# Antibody variants against a DUF1232 domain-containing protein

The target is a DUF1232 domain-containing protein from Gammaproteobacteria: MNEQEAKEKLESSSRKVTDKDIQHVLDKEQIIEEKVQKSGTLRKYFNVVKSMYGLVKAYWKGEYREIPWFTIAAIVTALLYVFNPLDVLPDVIPFLGLTDDALILAVCLKLVQQDLDDYEAWRAENDSPGSEHPDTNIE

The starting antibody Fv, with each chain numbered sequentially, is: VH: QVQLQESGPGLVKPSETLSLTCTVSGGSEKPYVYTWIRQPPGKGLEWIGYINISGKTDYNPSLKSRVTISVDTSKSQFSLKLSSVTAADTAVYYCATIGQGDSITYYYTDVWGHGTTVTVSS VL: DIQMTQSPSSVSASVGDRVTITCRASQGISDYLAWYQQKPGKAPKLLIYAASTLQSGVPSRFSGSGSGTDFTLTISSLQPEDFATYYCQQFFDLPFTFGQGTKVEIK

Folding the sequences together gives this model.
Amino acid sequence: MNEQEAKEKLESSSRKVTDKDIQHVLDKEQIIEEKVQKSGTLRKYFNVVKSMYGLVKAYWKGEYREIPWFTIAAIVTALLYVFNPLDVLPDVIPFLGLTDDALILAVCLKLVQQDLDDYEAWRAENDSPGSEHPDTNIE
Amino acid sequence: QVQLQESGPGLVKPSETLSLTCTVSGGSEKPYVYTWIRQPPGKGLEWIGYINISGKTDYNPSLKSRVTISVDTSKSQFSLKLSSVTAADTAVYYCATIGQGDSITYYYTDVWGHGTTVTVSS
Amino acid sequence: DIQMTQSPSSVSASVGDRVTITCRASQGISDYLAWYQQKPGKAPKLLIYAASTLQSGVPSRFSGSGSGTDFTLTISSLQPEDFATYYCQQFFDLPFTFGQGTKVEIK
Repeated sequence: MNEQEAKEKLESSSRKVTDKDIQHVLDKEQIIEEKVQKSGTLRKYFNVVKSMYGLVKAYWKGEYREIPWFTIAAIVTALLYVFNPLDVLPDVIPFLGLTDDALILAVCLKLVQQDLDDYEAWRAENDSPGSEHPDTNIE
Repeated sequence: QVQLQESGPGLVKPSETLSLTCTVSGGSEKPYVYTWIRQPPGKGLEWIGYINISGKTDYNPSLKSRVTISVDTSKSQFSLKLSSVTAADTAVYYCATIGQGDSITYYYTDVWGHGTTVTVSS
Repeated sequence: DIQMTQSPSSVSASVGDRVTITCRASQGISDYLAWYQQKPGKAPKLLIYAASTLQSGVPSRFSGSGSGTDFTLTISSLQPEDFATYYCQQFFDLPFTFGQGTKVEIK
């Protein structure tokens, strides 16, 4: 699967996301984070995945709602594909790579990076005094 | 309305390789994921493994060292090879599709073949 | 591997009876569970997926419930065509294991 195919698939699947899917991705947090942390190809996304979960949790609890629905839906879709034991996108298009999880996370990050950065800035302002920018921010 | 048909030898000698083919026909859309399942006489169902149309596979760890599943999309076929068979591999073998529900995370075994009996005997 | 344990292994029942079959997972599987019916000499047939969603064409006397580790298939009023063996299958993680089956027999 190439980047353009992955982008189109992520966008189309994201339009089908419901509140039930948000609950499912939150139920699987520990398993997904462990998979990412232990995977040679996914490990570089560990901090990004933790940030994505922080955002989805804050959204789900009503603590941070100033965010486009597409951003939540794209993150939920990407994280559910990382967990997906069949390791495929749900539509008909054939895929070429064995690292589809990494490609989906990379494409998701390209689509949602600004919103994720805005969330991390909001979180930093609400969790600690001052406006210090963490060195661990992923761009 | 996708239909599946298993084919292959019904009798295989111990230590040889069991080889089965599943032919996919009908339906207006191609299933994305195919699976093999077996059922020893008078016993329950055992999941063997899957293959998707991109060629990605995963197998039951109990069989992983002996099993290969492959797909030929040009012939609408997928296959099972199980090496070094013993009497314990005697079973009805089913090919099947994995379907997806109304959420991107829900799966089920959808369309089943008729099953083919494979006996491992001298 | 996630083990799926069904109980009872068999049940003897009469037409019209309410029949309850349970499936227990060795770890939490959320609601990623399907139920199948198999008659002798035939391939299994899907009844329920996502623990409780009835497949199209399946009679409404079949229902499923549960989440986490404990799941139930209920036949509210057993019919002659319902004498069969029933299996659960989990789709939470590979390998996608089945329960050992529950045989529903005529009393």

All structures and binding effects described here are computational predictions, not measurements.

## Heavy CDR3 and the light-chain loops

The first variant makes the mutations G101S and S103F in heavy CDR3 of the starting design, which the model cannot place reliably on the target. The pair is predicted to boost binding, and this variant becomes the incumbent. Heavy F103 lies against target S13, D21, T77 and L80, while heavy S101 finds no consistent partner. The ring plausibly supplies a hydrophobic anchor, though its effect is not separated from the serine's.

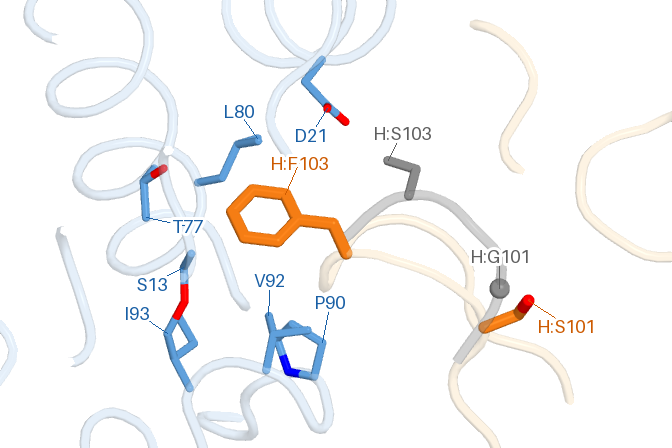
Heavy G101S and S103F near target S13, D21, T77 and L80, with old side chains gray, new ones orange and target residues blue. Each close-up shows one of several predicted models, with close polar atoms joined by dashes; the description keeps to bonds found in a majority of the models.

Light S30D replaces a CDR1 serine hydrogen-bonded to target D27, and light F92Y alters a CDR3 ring touching target K28 and I31. The variant outperforms in silico, and both mutations are retained. In a shifted pose, light D30 meets target H24 and forms a salt bridge with K28, while light Y92 contacts K28 and F83. Heavy D102 also gains a salt bridge to target K16. These charge pairs may outweigh the repulsion between light D30 and target D27.

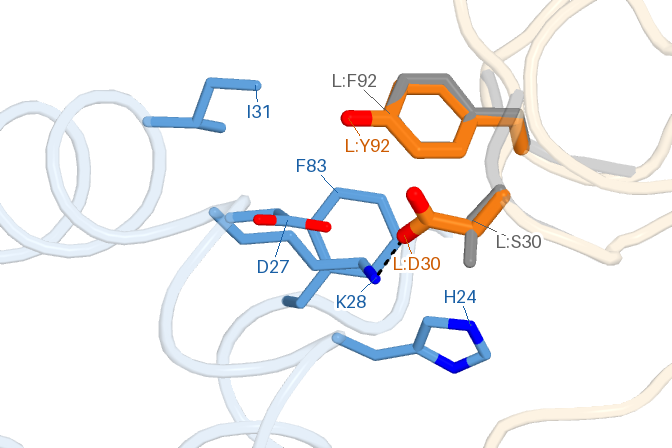
Light S30D and F92Y near target H24, D27, K28, I31 and F83, with the old binder laid onto the new pose.

Heavy Y50M removes a CDR2 ring from target L86, while light D30L removes the acid paired with target K28. Predicted binding falls sharply, and no reliable pose remains. Leucine cannot form the salt bridge and methionine lacks a flat face, so either could be responsible.

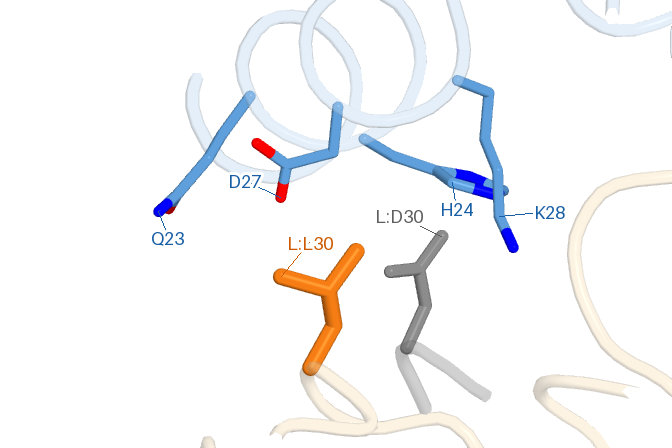
Light D30L among target Q23, H24, D27 and K28.

Light Y32H puts a smaller ring in place of the CDR1 tyrosine resting against target K28 and F83. By the model, this variant is far less likely to bind, and its placement is uncertain. In this incumbent's pose, histidine may cover those residues too poorly.

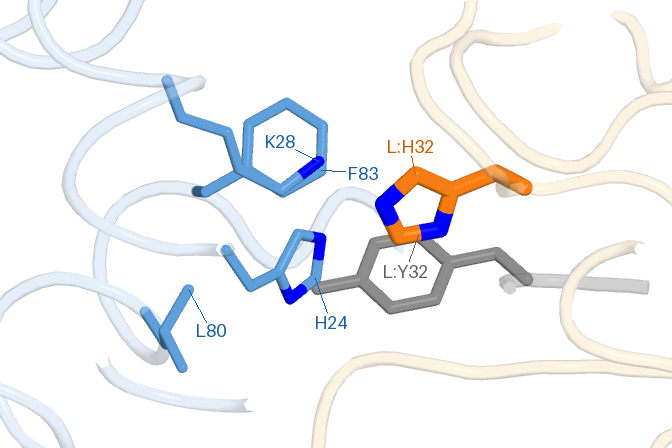
Light Y32H beside target H24, K28, L80 and F83.

Light Y32Q exchanges the same tyrosine for a flexible amide. It underperforms heavily in silico and likewise yields no dependable complex. Glutamine can form hydrogen bonds, but probably cannot stand in for a ring against target K28 and F83.

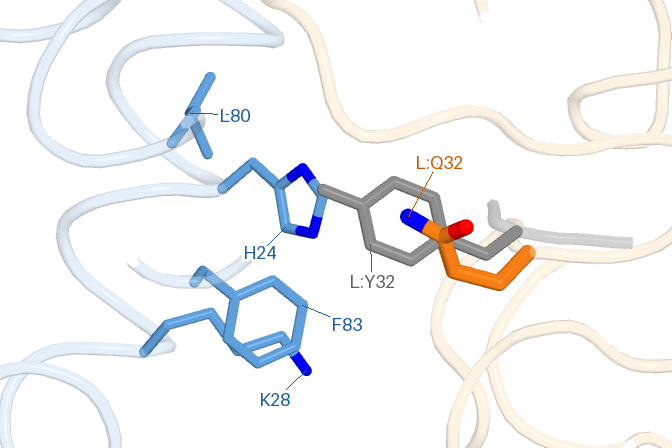
Light Y32Q beside target H24, K28, L80 and F83.

## Heavy CDR3 around position 103

Heavy D102I replaces the salt-bridge partner of target K16, and heavy Y106I replaces a ring that only grazes target K20, D21 and H24. Together they are predicted to diminish binding greatly, leaving the pose unresolved. Two hydrophobic side chains seem ill suited to this charged surface, although their separate costs are unknown.

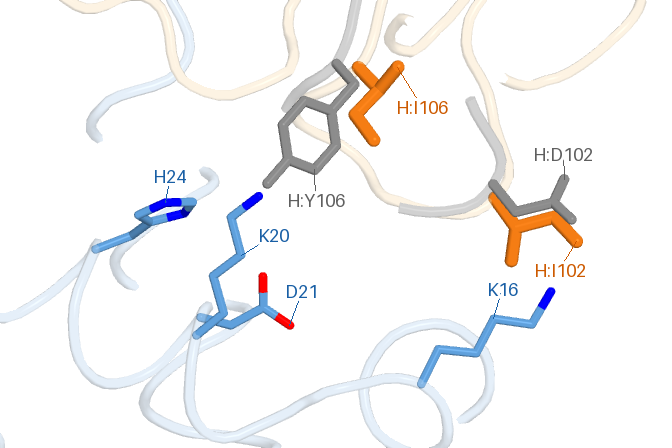
Heavy D102I and Y106I near target K16, K20, D21 and H24.

Heavy I104P substitutes proline for an isoleucine in contact with target Y81. The variant outperforms by a wide margin in silico and becomes the incumbent. The proline itself merely brushes target D21, but the pose shifts. Heavy F103 now reaches target K16, heavy D102 adds a salt bridge to target K9, and heavy V33 meets target L86, while heavy CDR2 gives up contacts with target D87. Proline restricts the backbone, so it probably holds the loop in a shape that presents its neighbours well.

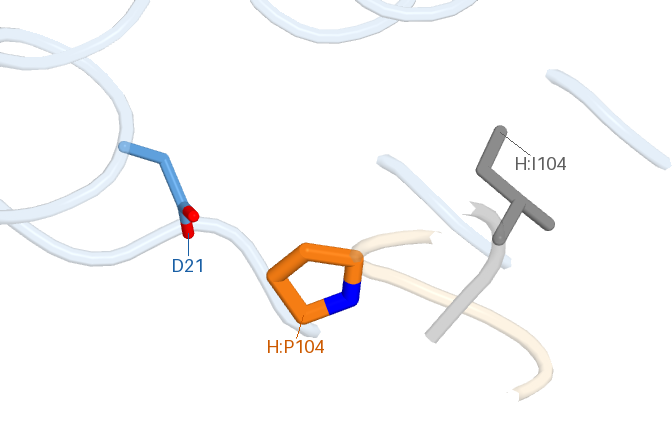
Heavy I104P near target D21, with the old binder laid onto the new pose.

Heavy D102Y removes the acid bridging target K9 and K16, and heavy F103L shrinks the ring lodged among target S13, K16, V17, T77, L80 and Y81. The model finds binding much less likely and settles on no pose. Any relief of the repulsion between heavy D102 and target D91 apparently fails to offset the loss of charge pairing and aromatic surface.

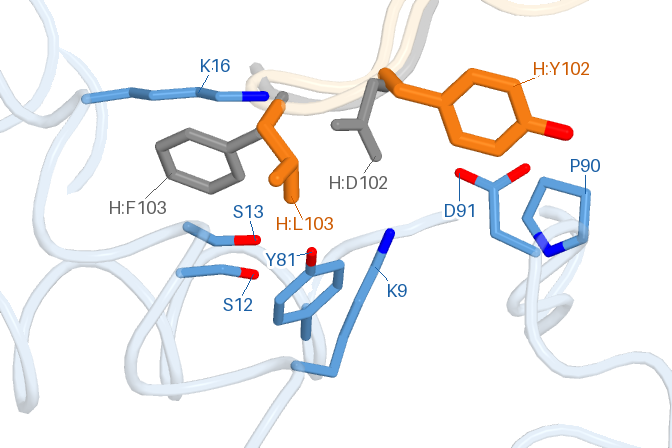
Heavy D102Y and F103L near target K9, S13, K16, Y81 and D91, with the variant laid onto the earlier design's pose.

Heavy P104L trades the proline, with its faint contact to target D21, for a larger hydrophobic residue. Binding is predicted to drop steeply, with no trustworthy placement. Since leucine resembles the earlier isoleucine, this supports the inference that backbone shape matters more here than hydrophobic bulk.

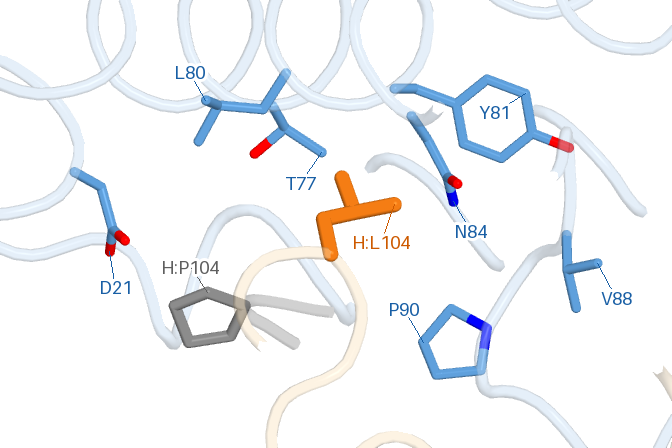
Heavy P104L near target D21, T77, L80, Y81 and N84.

## Heavy CDR2 and the aromatic contacts

Heavy N52Y enlarges a CDR2 residue that lightly touches target V88 and L98. The variant underperforms in silico. The tyrosine does lie against target V88 and P90 and hydrogen-bonds to the backbone of L89, while light D30 loses its packing with target D27. These contacts do not readily explain the decline, but they show that added contact need not improve a prediction.

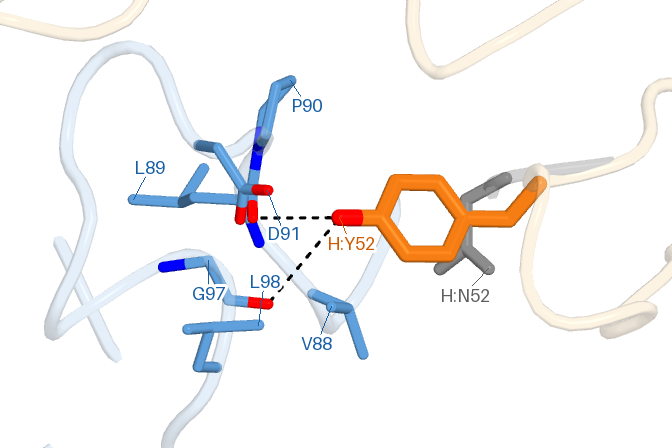
Heavy N52Y near target V88, L89, P90 and L98.

Heavy Y50L and light F96L replace two rings on one target loop: the tyrosine touches L86, and the CDR3 phenylalanine touches P85 and L86. The pair is predicted to diminish binding severely, and the model cannot position the antibody. Leucine preserves hydrophobicity, so the size or flatness of at least one ring probably matters.

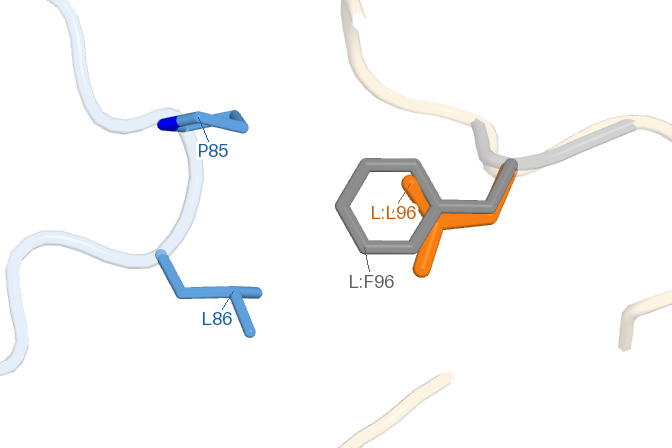
Light F96L at target P85 and L86, with the variant laid onto the earlier design's pose.

Heavy F103L shrinks the ring between target S13, V17, L80 and their neighbours, now alongside light Y32N, which replaces a tyrosine that touches target F83 and hydrogen-bonds to K28. This variant is far less likely to bind, by the model. Heavy L103 keeps target S13, V17 and L80 and meets D21, but loses K16, T77 and Y81. Light N32 holds no lasting contact, and heavy D102 loses its bridge to target K9. Both smaller side chains appear to underfill their sites.

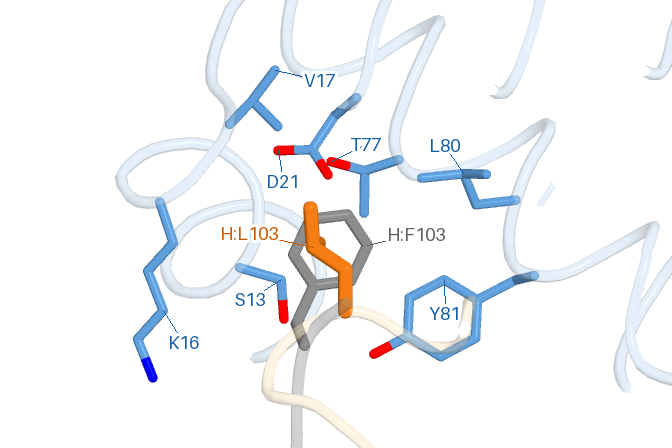
Heavy F103L among target S13, K16, V17, D21, T77, L80 and Y81.

Heavy F103D puts an acid in that same largely hydrophobic site, while heavy Y107A truncates a CDR3 ring lying on target P85 and L86. The combination underperforms badly in silico. The pose moves, heavy D103 sits near the like-charged target D21, and heavy A107 scarcely reaches target L86. Repulsion and lost packing probably both contribute.

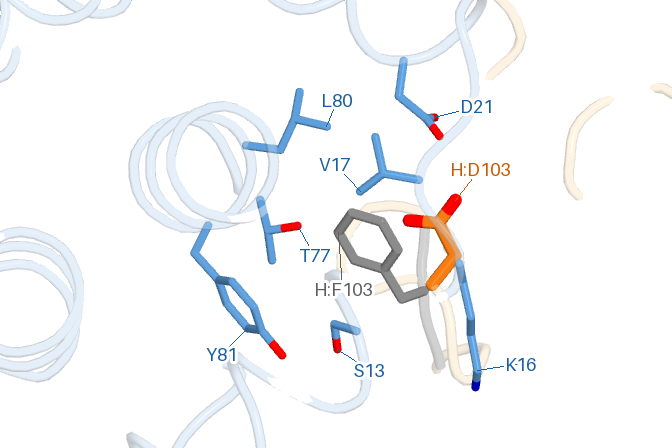
Heavy F103D among target S13, K16, V17, D21, T77, L80 and Y81.

Light Y32H is tried again, now in the presence of heavy P104, where the tyrosine contacts target K28 and F83 and hydrogen-bonds to K28. This time it is predicted to boost binding and is carried forward. Histidine preserves all these interactions, while heavy T105 gains a hydrogen bond to target N84 and light D93 meets target I31. Only heavy I104P distinguishes this variant from the earlier histidine one, suggesting that the pose favoured by proline accommodates the smaller ring.

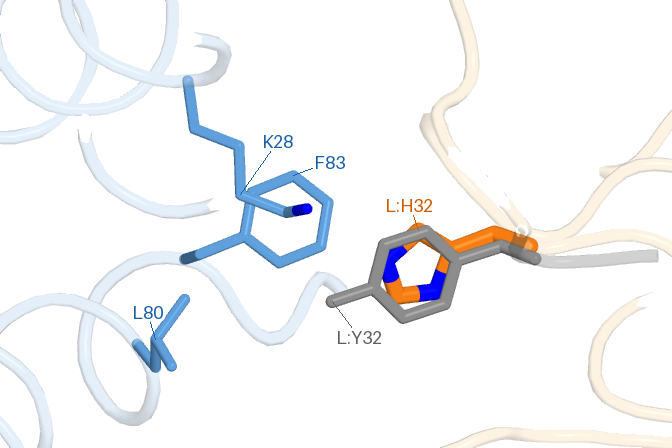
Light Y32H beside target K28, L80 and F83.

## Heavy position 104 and the light-chain contacts

Heavy P104K places a positive charge where proline skims target D21. By the model, binding becomes much less likely, and no convincing complex emerges. Lysine could in principle pair with the aspartate, but any such benefit seems smaller than the cost of freeing the backbone.

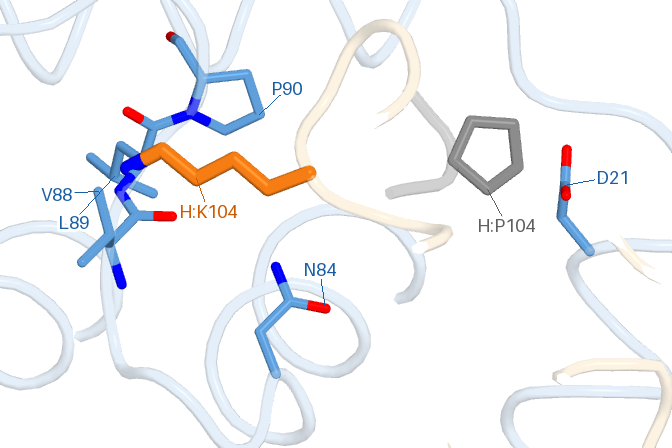
Heavy P104K near target D21, N84, V88 and P90, with the variant laid onto the earlier design's pose.

Light D30L removes the salt bridge to target K28, and light Y92H reduces a ring touching target K28, I31 and F83. A large loss of binding is predicted, and the pose becomes indeterminate. Both variants containing light D30L fare poorly, consistent with a need for the acid, though neither isolates it.

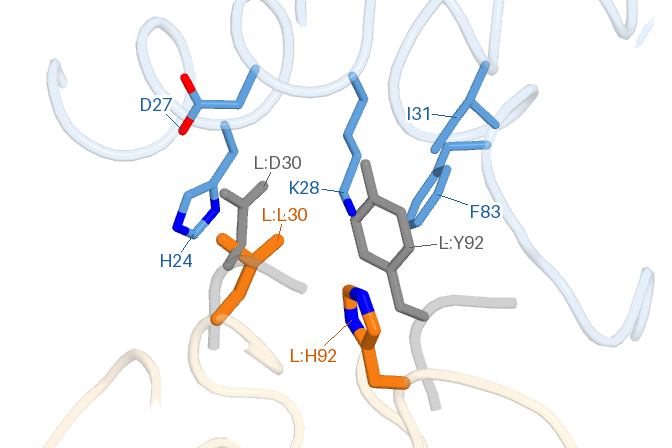
Light D30L and Y92H near target H24, D27, K28, I31 and F83.

Heavy P104Y introduces a bulky ring in place of the proline beside target D21, and light D31Q neutralises the CDR1 salt-bridge partner of target K20. The variant greatly underperforms in silico and has no well-defined pose. Losing the proline could suffice, as the leucine and lysine variants suggest, so the value of light D31 remains uncertain.

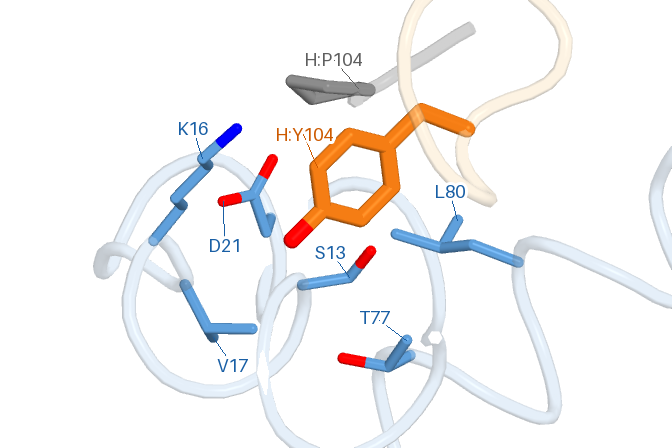
Heavy P104Y near target S13, K16, V17, D21, T77 and L80.

## The complex and the target's preferences

The best design carries heavy G101S, S103F and I104P with light S30D, Y32H and F92Y. It is predicted to bind far better than the starting antibody, through a confidently modelled interface.

Its sequence is: VH: QVQLQESGPGLVKPSETLSLTCTVSGGSEKPYVYTWIRQPPGKGLEWIGYINISGKTDYNPSLKSRVTISVDTSKSQFSLKLSSVTAADTAVYYCATIGQSDFPTYYYTDVWGHGTTVTVSS VL: DIQMTQSPSSVSASVGDRVTITCRASQGIDDHLAWYQQKPGKAPKLLIYAASTLQSGVPSRFSGSGSGTDFTLTISSLQPEDFATYYCQQFYDLPFTFGQGTKVEIK

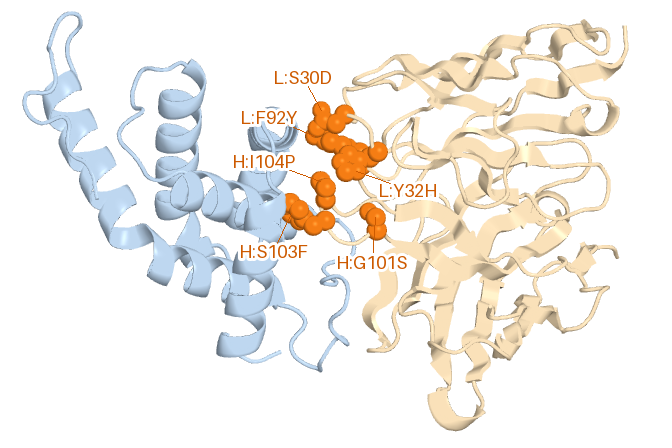
The whole final complex, with the target pale blue, the binder pale orange and side chains that differ from the start as orange spheres.

The predictions favour a large aromatic residue at heavy 103, set against the target's helical residues S13, K16, V17, T77, L80 and Y81. Beside it they favour proline at heavy 104, the clearest single gain, probably for loop shape. The target's P85 and L86 are best covered by rings at heavy 50, heavy 107 and light 96. Target K28 and F83 suit tyrosine at light 92 and a ring at light 32, with histidine preferred there only once heavy P104 is present.

Acids complete the modelled interface: heavy D102 pairs with target K9 and K16, light D30 with target K28, and light D31 with target K20. Evidence for these acids and most of the rings comes from paired mutations, so their individual weights are uncertain. The predictions argue against neutralising the acids, replacing the rings with aliphatic or amide side chains, placing a negative charge at heavy 103, introducing tyrosine at heavy 52, or giving up the proline at heavy 104.